Shaping a minibinder against glutamine--fructose-6-phosphate aminotransferase

The binder covered a patch of bacterial glutamine--fructose-6-phosphate aminotransferase made of several helices, the loops beside them and a short strand near the end of the chain. This surface mixed hydrophobic side chains with charged and polar ones, and the 63-residue minibinder lay against it mainly through a three-stranded sheet.

Target sequence: MEEFLGKRRDEIREAAEFLREANFLYFISRGPSMAAAQQAALTWMEGVHMPTAAMPGASFRHGPYELLRPGFHAICYAPDSQAGFLVEKMTEEMAGFGARVVIFSGRRVKSDNGLFVIELEPGDDYLLPLTAAVPQELLLAQMAKDRGWTAGVFERGSKVTRHQ

Starting binder sequence: QPISLKEAEKEADKAYEEFKKEVGSDNVRLIIEVVEYKGKRLIYYALFYIEDGELKKVEIKLN

The two are predicted to dock like this:
Amino acid sequence: MEEFLGKRRDEIREAAEFLREANFLYFISRGPSMAAAQQAALTWMEGVHMPTAAMPGASFRHGPYELLRPGFHAICYAPDSQAGFLVEKMTEEMAGFGARVVIFSGRRVKSDNGLFVIELEPGDDYLLPLTAAVPQELLLAQMAKDRGWTAGVFERGSKVTRHQ
Amino acid sequence: QPISLKEAEKEADKAYEEFKKEVGSDNVRLIIEVVEYKGKRLIYYALFYIEDGELKKVEIKLN
Repeated sequence: MEEFLGKRRDEIREAAEFLREANFLYFISRGPSMAAAQQAALTWMEGVHMPTAAMPGASFRHGPYELLRPGFHAICYAPDSQAGFLVEKMTEEMAGFGARVVIFSGRRVKSDNGLFVIELEPGDDYLLPLTAAVPQELLLAQMAKDRGWTAGVFERGSKVTRHQ
Repeated sequence: QPISLKEAEKEADKAYEEFKKEVGSDNVRLIIEVVEYKGKRLIYYALFYIEDGELKKVEIKLN
């Protein structure tokens, strides 16, 4: 995690640049790692002031999939598991339709024209939200700053996010 | 056996106040995350201090 504060900080800046033009952001995963996507969708609305939606990968194919085209942007979470493999396959399809996808991955995934990979330590699917927490917060802060917001400051919402 | 959500929230709230004192700022985010799927539950909290667009300090605790 501390490596993202130092030697890997440039990856975060590059990922933010990769998503520079996003006007809407989908947050997608499967299984217990979906907790990262759900939390991120809320915090991006609060900190970056942009519309978002969290969506399980299986549900993504029942509606949002028809929106795939150049200008579609997503953040995805792929643990080192079968769930992560399914997310990886979906991100390849999304990139193929011209989407820009940042993937926080506990798996080895190759970056491509539409797919920016941020590699995480591999681990249990339930732990991926924890291993993504620091690089994800850095990405949030960078995107907020790039759009003229004060990183880490919510104008209307609570700085304390609680699960219900 | 893991602590209850109520107990985890109390610990996180205490840590939040201590963290603000430590960094000397109210500009701190607290996230309490419950990962629950198919009968298994994991709770953690994360504290972030960001100054001038830079993450200066982080604290994460798995409960």

All structures and effects on binding described here were computed, and none was tested by experiment. Each mutant was made from the working design, the best at that point, and compared with it. Substitutions always refer to the binder.

In the models, I32→E with F48→Y appeared to compromise binding severely. On the binder's first strand, I32 had only grazed the target's Q39 and T161, while F48 on the second had rested against the target's A133, V134 and E137. The mutant had no reliable placement, so neither substitution could be blamed individually.

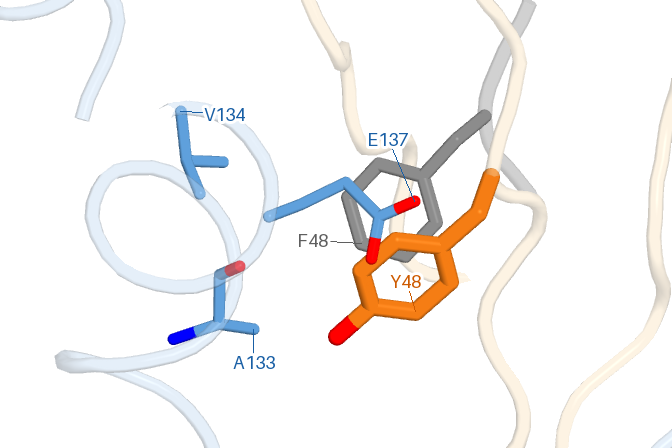
F48→Y overlaid on the earlier pose near target A133, V134 and E137, with the old side chain gray, the new one orange and target residues blue. In every panel, a dashed line is a polar contact in that particular model; the text counts only contacts that most of the models share.

The affinity of the mutant carrying I32→E and E33→N was estimated to be higher than that of the working design. E32 made backbone hydrogen bonds with the target's T161 and H163, a salt bridge with R162 and a hydrogen bond with Q164. Where E33 had simply leaned on the target's A35, N33 hydrogen-bonded to that residue's backbone and to H163. The binder's E9 also paired with R162, although its R29 lost a salt bridge to the target's E137. Closer strand pairing and complementary charge plausibly explained the gain, and both substitutions were kept.

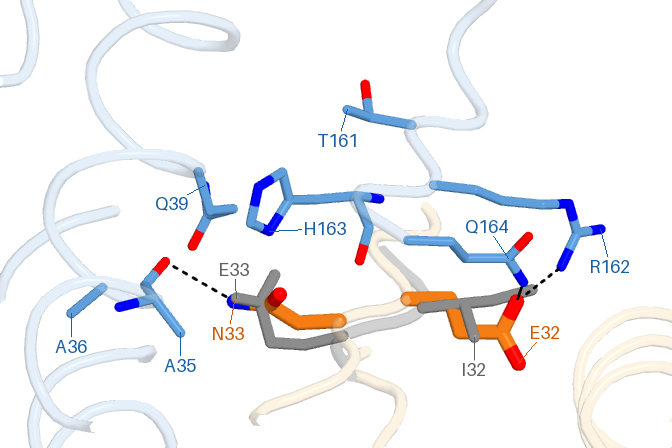
I32→E and E33→N with target A35, Q39, T161, R162, H163 and Q164.

The predicted effect of V35→F with F48→Y was to weaken binding greatly. V35, on the first strand, had nestled among the target's P32, A35, Y126 and P129. Both substitutions added bulk at occupied sites, but without a trustworthy model of the complex, crowding remained a guess.

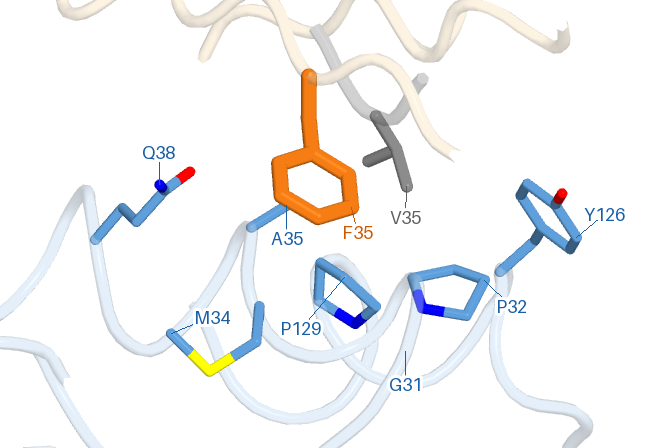
V35→F with target P32, A35, Y126 and P129.

When L30→V and E32→F were applied, binding was expected to weaken. The binder's L30 had paired its backbone with the target's K159 and T161 and lain against V160, whereas V30 held no lasting contact. F32 merely brushed V160 and could not replace the salt bridge to R162. The binder's D13, Y16 and D26 also lost their hold on this segment, suggesting that the strand pairing had come apart.

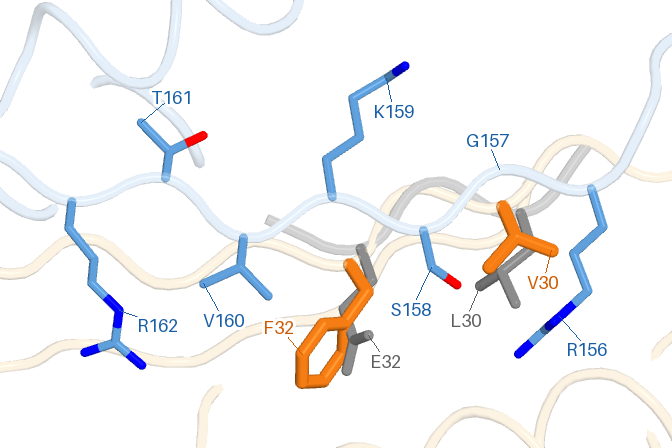
L30→V and E32→F with target K159, V160, T161 and R162.

Once V35→F alone was in the sequence, predicted affinity was lower. Of valine's partners on the target, phenylalanine kept A35 but lost P32, Y126 and P129. In this background, the ring seemed unable to settle where the compact side chain had fitted.

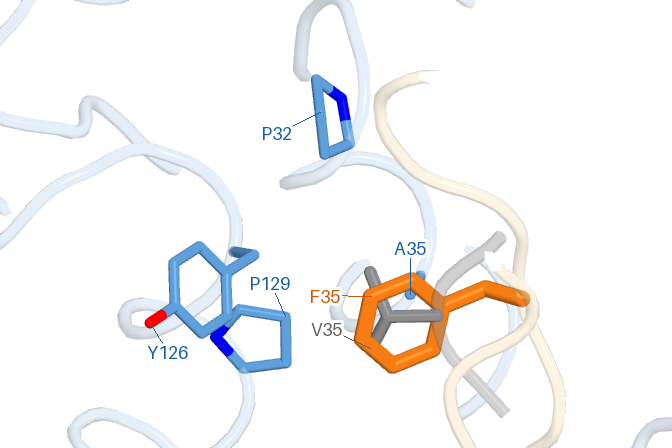
V35→F with target P32, A35, Y126 and P129.

With L30→V and V34→I, the binder was predicted to grip the target far worse. Both first-strand residues had made backbone hydrogen bonds to the target, L30 with K159 and T161, and V34 with H163. No dependable pose emerged. Both mutants containing V30 had now fared badly, though each carried another substitution.

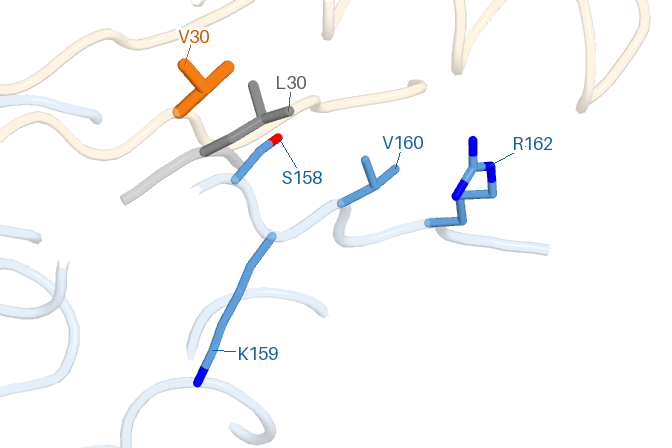
L30→V with target S158, K159, V160 and R162.

D26→W with K40→I appeared to compromise modeled binding heavily. The binder's loop residue D26 had formed a backbone hydrogen bond with the target's K159, and K40 on the second strand had paired with the target's D124 and touched Y126. Hydrophobic replacements may have suited these polar surroundings poorly, but the complex was too uncertain to tell.

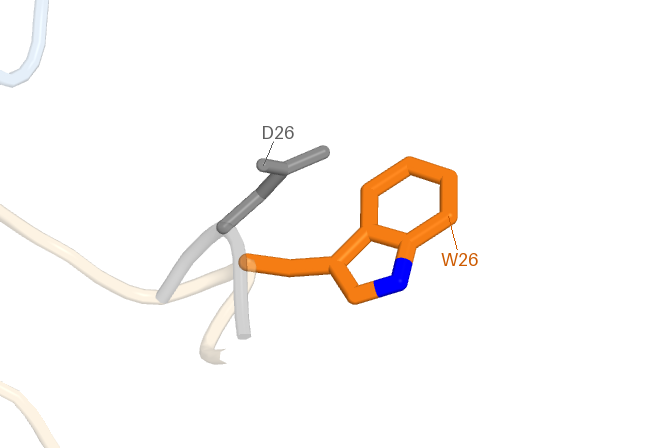
D26→W overlaid on the earlier pose, with no target residue near enough to be drawn.

The affinity of the mutant with Y37→V and L62→I was estimated to be far below that of the working design. On the first strand, Y37 had covered the target's G31, P32 and Y126 and made a backbone hydrogen bond to Y126. On the third, L62 had touched the target's L130. The mutant could not be placed with confidence, perhaps because valine offered much less surface than the ring.

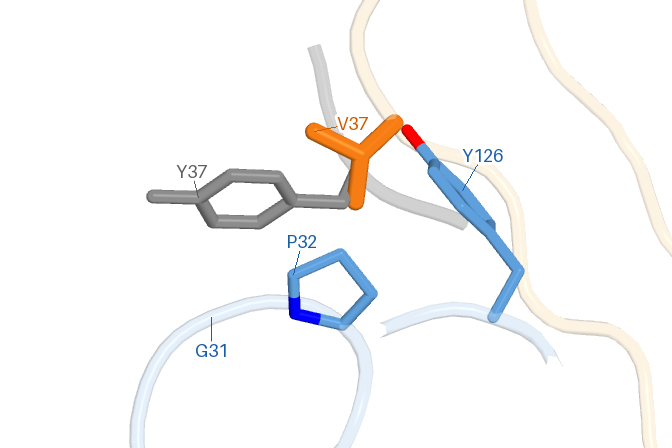
Y37→V with target G31, P32 and Y126.

What V58→A did to predicted binding was strengthen it. On the third strand, V58 had pressed against the target's V134, whereas alanine only skimmed V134 and L5. Meanwhile the binder's L55 reached the target's E137, and its I60 reached V134. Trimming one side chain apparently let its neighbors settle closer, and A58 joined the working design.

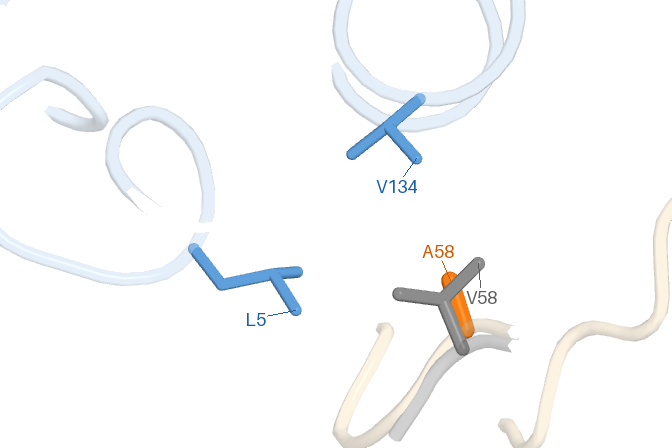
V58→A with target L5 and V134.

When D13→E and I31→V were applied, binding was expected to weaken sharply. D13, on the binder's helix, had formed a salt bridge with the target's R162, which the longer glutamate failed to maintain despite its equal charge. V31 still touched the target's Q39, as I31 had. The binder's R29 gave up its bonds to the target's E46, K159 and T161 and turned to E137. These chemically modest substitutions thus seemed to disturb a wider polar network.

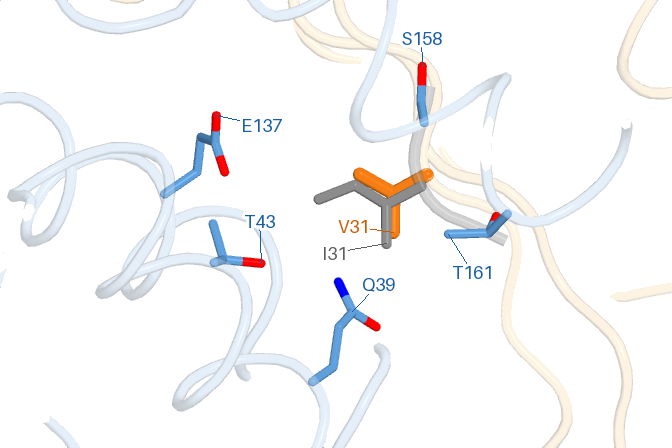
I31→V with target Q39, T43, E137, S158 and T161.

Once Y37→Q was in the sequence, predicted affinity was much lower. No credible pose remained, and here one substitution was responsible. The flexible, polar glutamine presumably could not replace a broad ring lying against the target's G31, P32 and Y126.

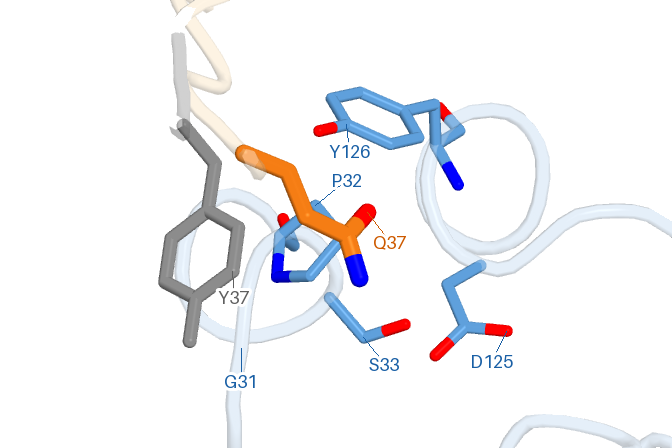
Y37→Q overlaid on the earlier pose near target G31, P32 and Y126.

With V35→F and I50→H, the binder was predicted to grip the target about the same. F35 lay against the target's P32, M34, A35 and Q38, away from Y126 and P129, and the binder's Y37 lost its backbone hydrogen bond. On the second strand, H50 retained isoleucine's contact with the target's A151 and added a hydrogen bond to E137. That gain may have offset a cost from phenylalanine, though the background had also changed since V35→F was tried alone. Neither substitution was kept.

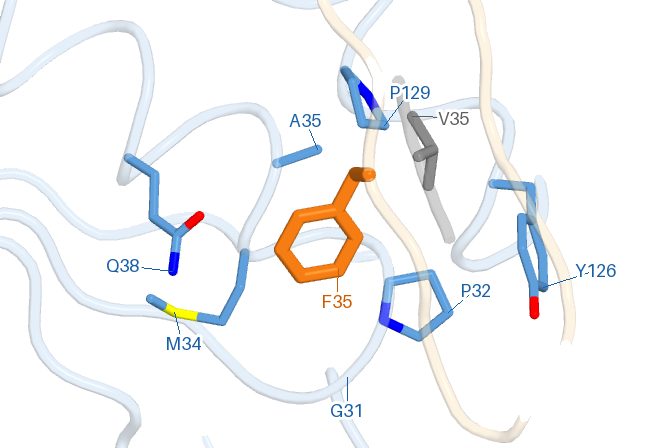
V35→F with target P32, M34, A35 and Q38.

F48→Y with L62→A appeared to compromise binding badly in the models. Y48 hydrogen-bonded to the backbone of the target's A133 and still touched V134 and E137, but A62 scarcely reached L130. The binder's Y37 also lost its packing against the target's Y126, and K40 its salt bridge to D124, suggesting that this end of the interface had loosened.

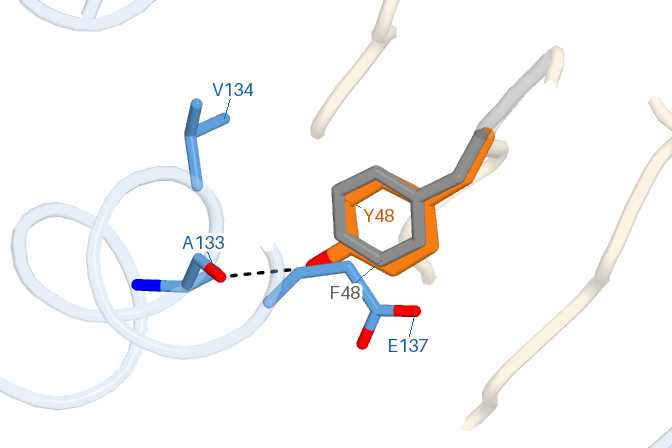
F48→Y with target A133, V134 and E137.

The affinity of the L62→A mutant was estimated to be lower than that of the working design. Alanine's methyl group hardly met the target's L130, so lost hydrophobic contact was the likely cause. The drop was smaller than with F48→Y included, implying that tyrosine had added to the cost in that combination.

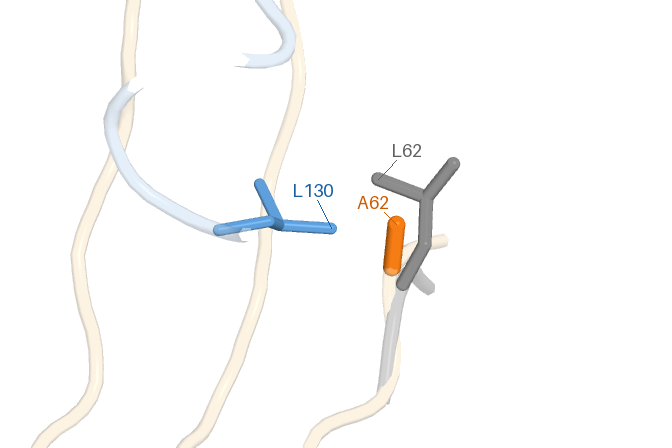
L62→A with target L130.

The predicted effect of K38→M with Y44→R was to weaken binding drastically. The binder's loop residue K38 had only grazed the target's Y126, while Y44 on the second strand had covered P129 and L130. A charge on that hydrophobic patch was the more obvious suspect, but there was no reliable pose to check.

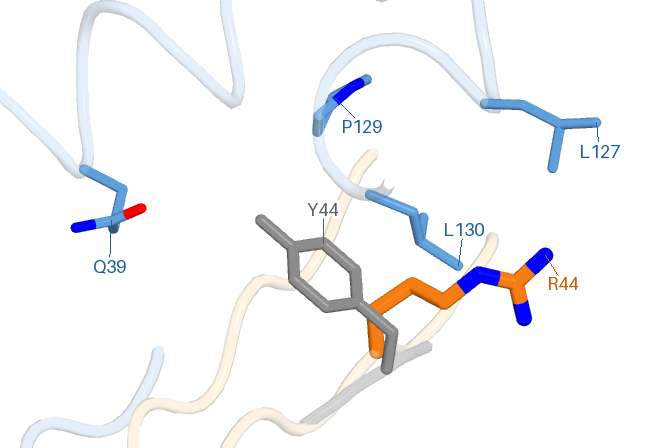
Y44→R overlaid on the earlier pose near target Q39, L127, P129 and L130.

When F48→Y and I50→H were applied, binding was expected to strengthen. Y48 traded phenylalanine's packing on the target's A133 and V134 for a hydrogen bond to the A133 backbone. H50 hydrogen-bonded to the target's E137 and touched A151 and G152. The binder's N33 lost its bond to the target's A35, and K40 and E54 lost salt bridges to D124 and K145. Every earlier mutant with Y48 had fared poorly, so the benefit seemed to depend on context, perhaps on having both polar rings beside E137. Both substitutions were carried forward.

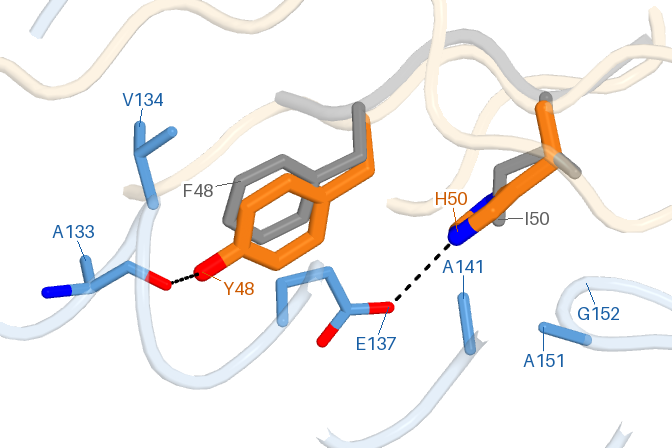
F48→Y and I50→H with target A133, V134, E137, A151 and G152.

Once Y16→I and Y37→Q were in the sequence, predicted affinity was far lower. Y16, on the binder's helix, had rested on the target's V160, and Y37 on G31, P32 and Y126. The mutant lacked a convincing pose, but Y37→Q had done that alone earlier, so little could be learned about position 16.

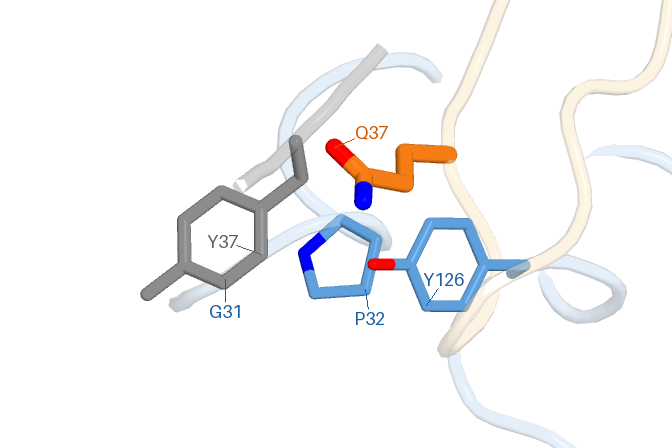
Y37→Q overlaid on the earlier pose near target G31, P32 and Y126.

With V28→Q and Y37→N, the binder was predicted to grip the target much worse. The binder's loop residue V28 had made only glancing contact with the target's K159. The placement again became uncertain, as with every replacement of Y37, which pointed toward the missing ring.

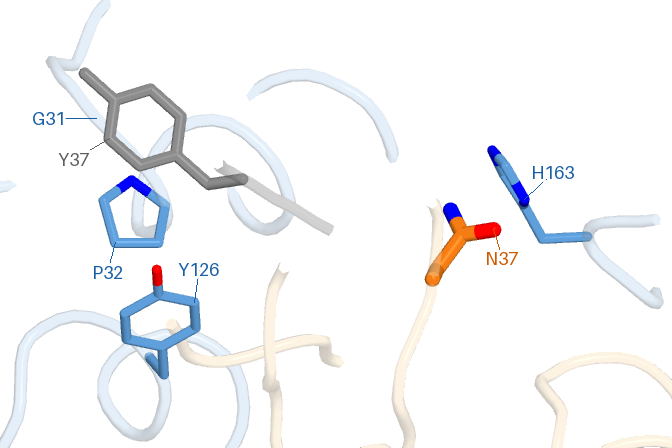
Y37→N overlaid on the earlier pose near target G31, P32, Y126 and H163.

The best design overall carried I32→E, E33→N, F48→Y, I50→H and V58→A. It was predicted to bind far better than the starting design, and its interface was modeled with confidence.

Final binder sequence: QPISLKEAEKEADKAYEEFKKEVGSDNVRLIENVVEYKGKRLIYYALYYHEDGELKKAEIKLN

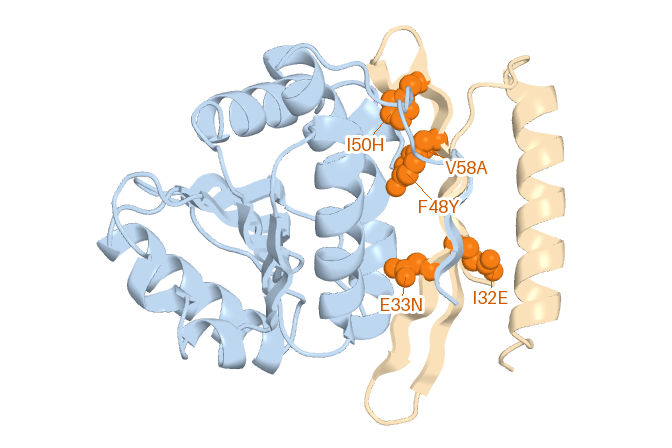
The final complex, with the target pale blue, the binder pale orange and side chains that differ from the start shown as orange spheres.

Along the target's K159 to H163, the predictions favored backbone pairing through the binder's L30 and E32, with acidic E9, D13 and E32 around the target's R162. Binder Y16 covered the target's V160, and R29 tied E46 to the same segment. At the target's P32, Y126, P129 and L130, they favored a compact V35 and aromatic Y37 and Y44. Along the target's V134 helix, they favored hydrophobic L55 and I60 with a small A58 between them, and Y48 together with H50 to hydrogen-bond to the target's A133 backbone and E137.

The clearest things to avoid, judged by single substitutions, were replacing the ring at binder position 37 with glutamine, cutting L62 down to alanine and enlarging V35 to phenylalanine on its own. Paired substitutions also cautioned against V30, F32, E13 and R44, and against Y48 without H50.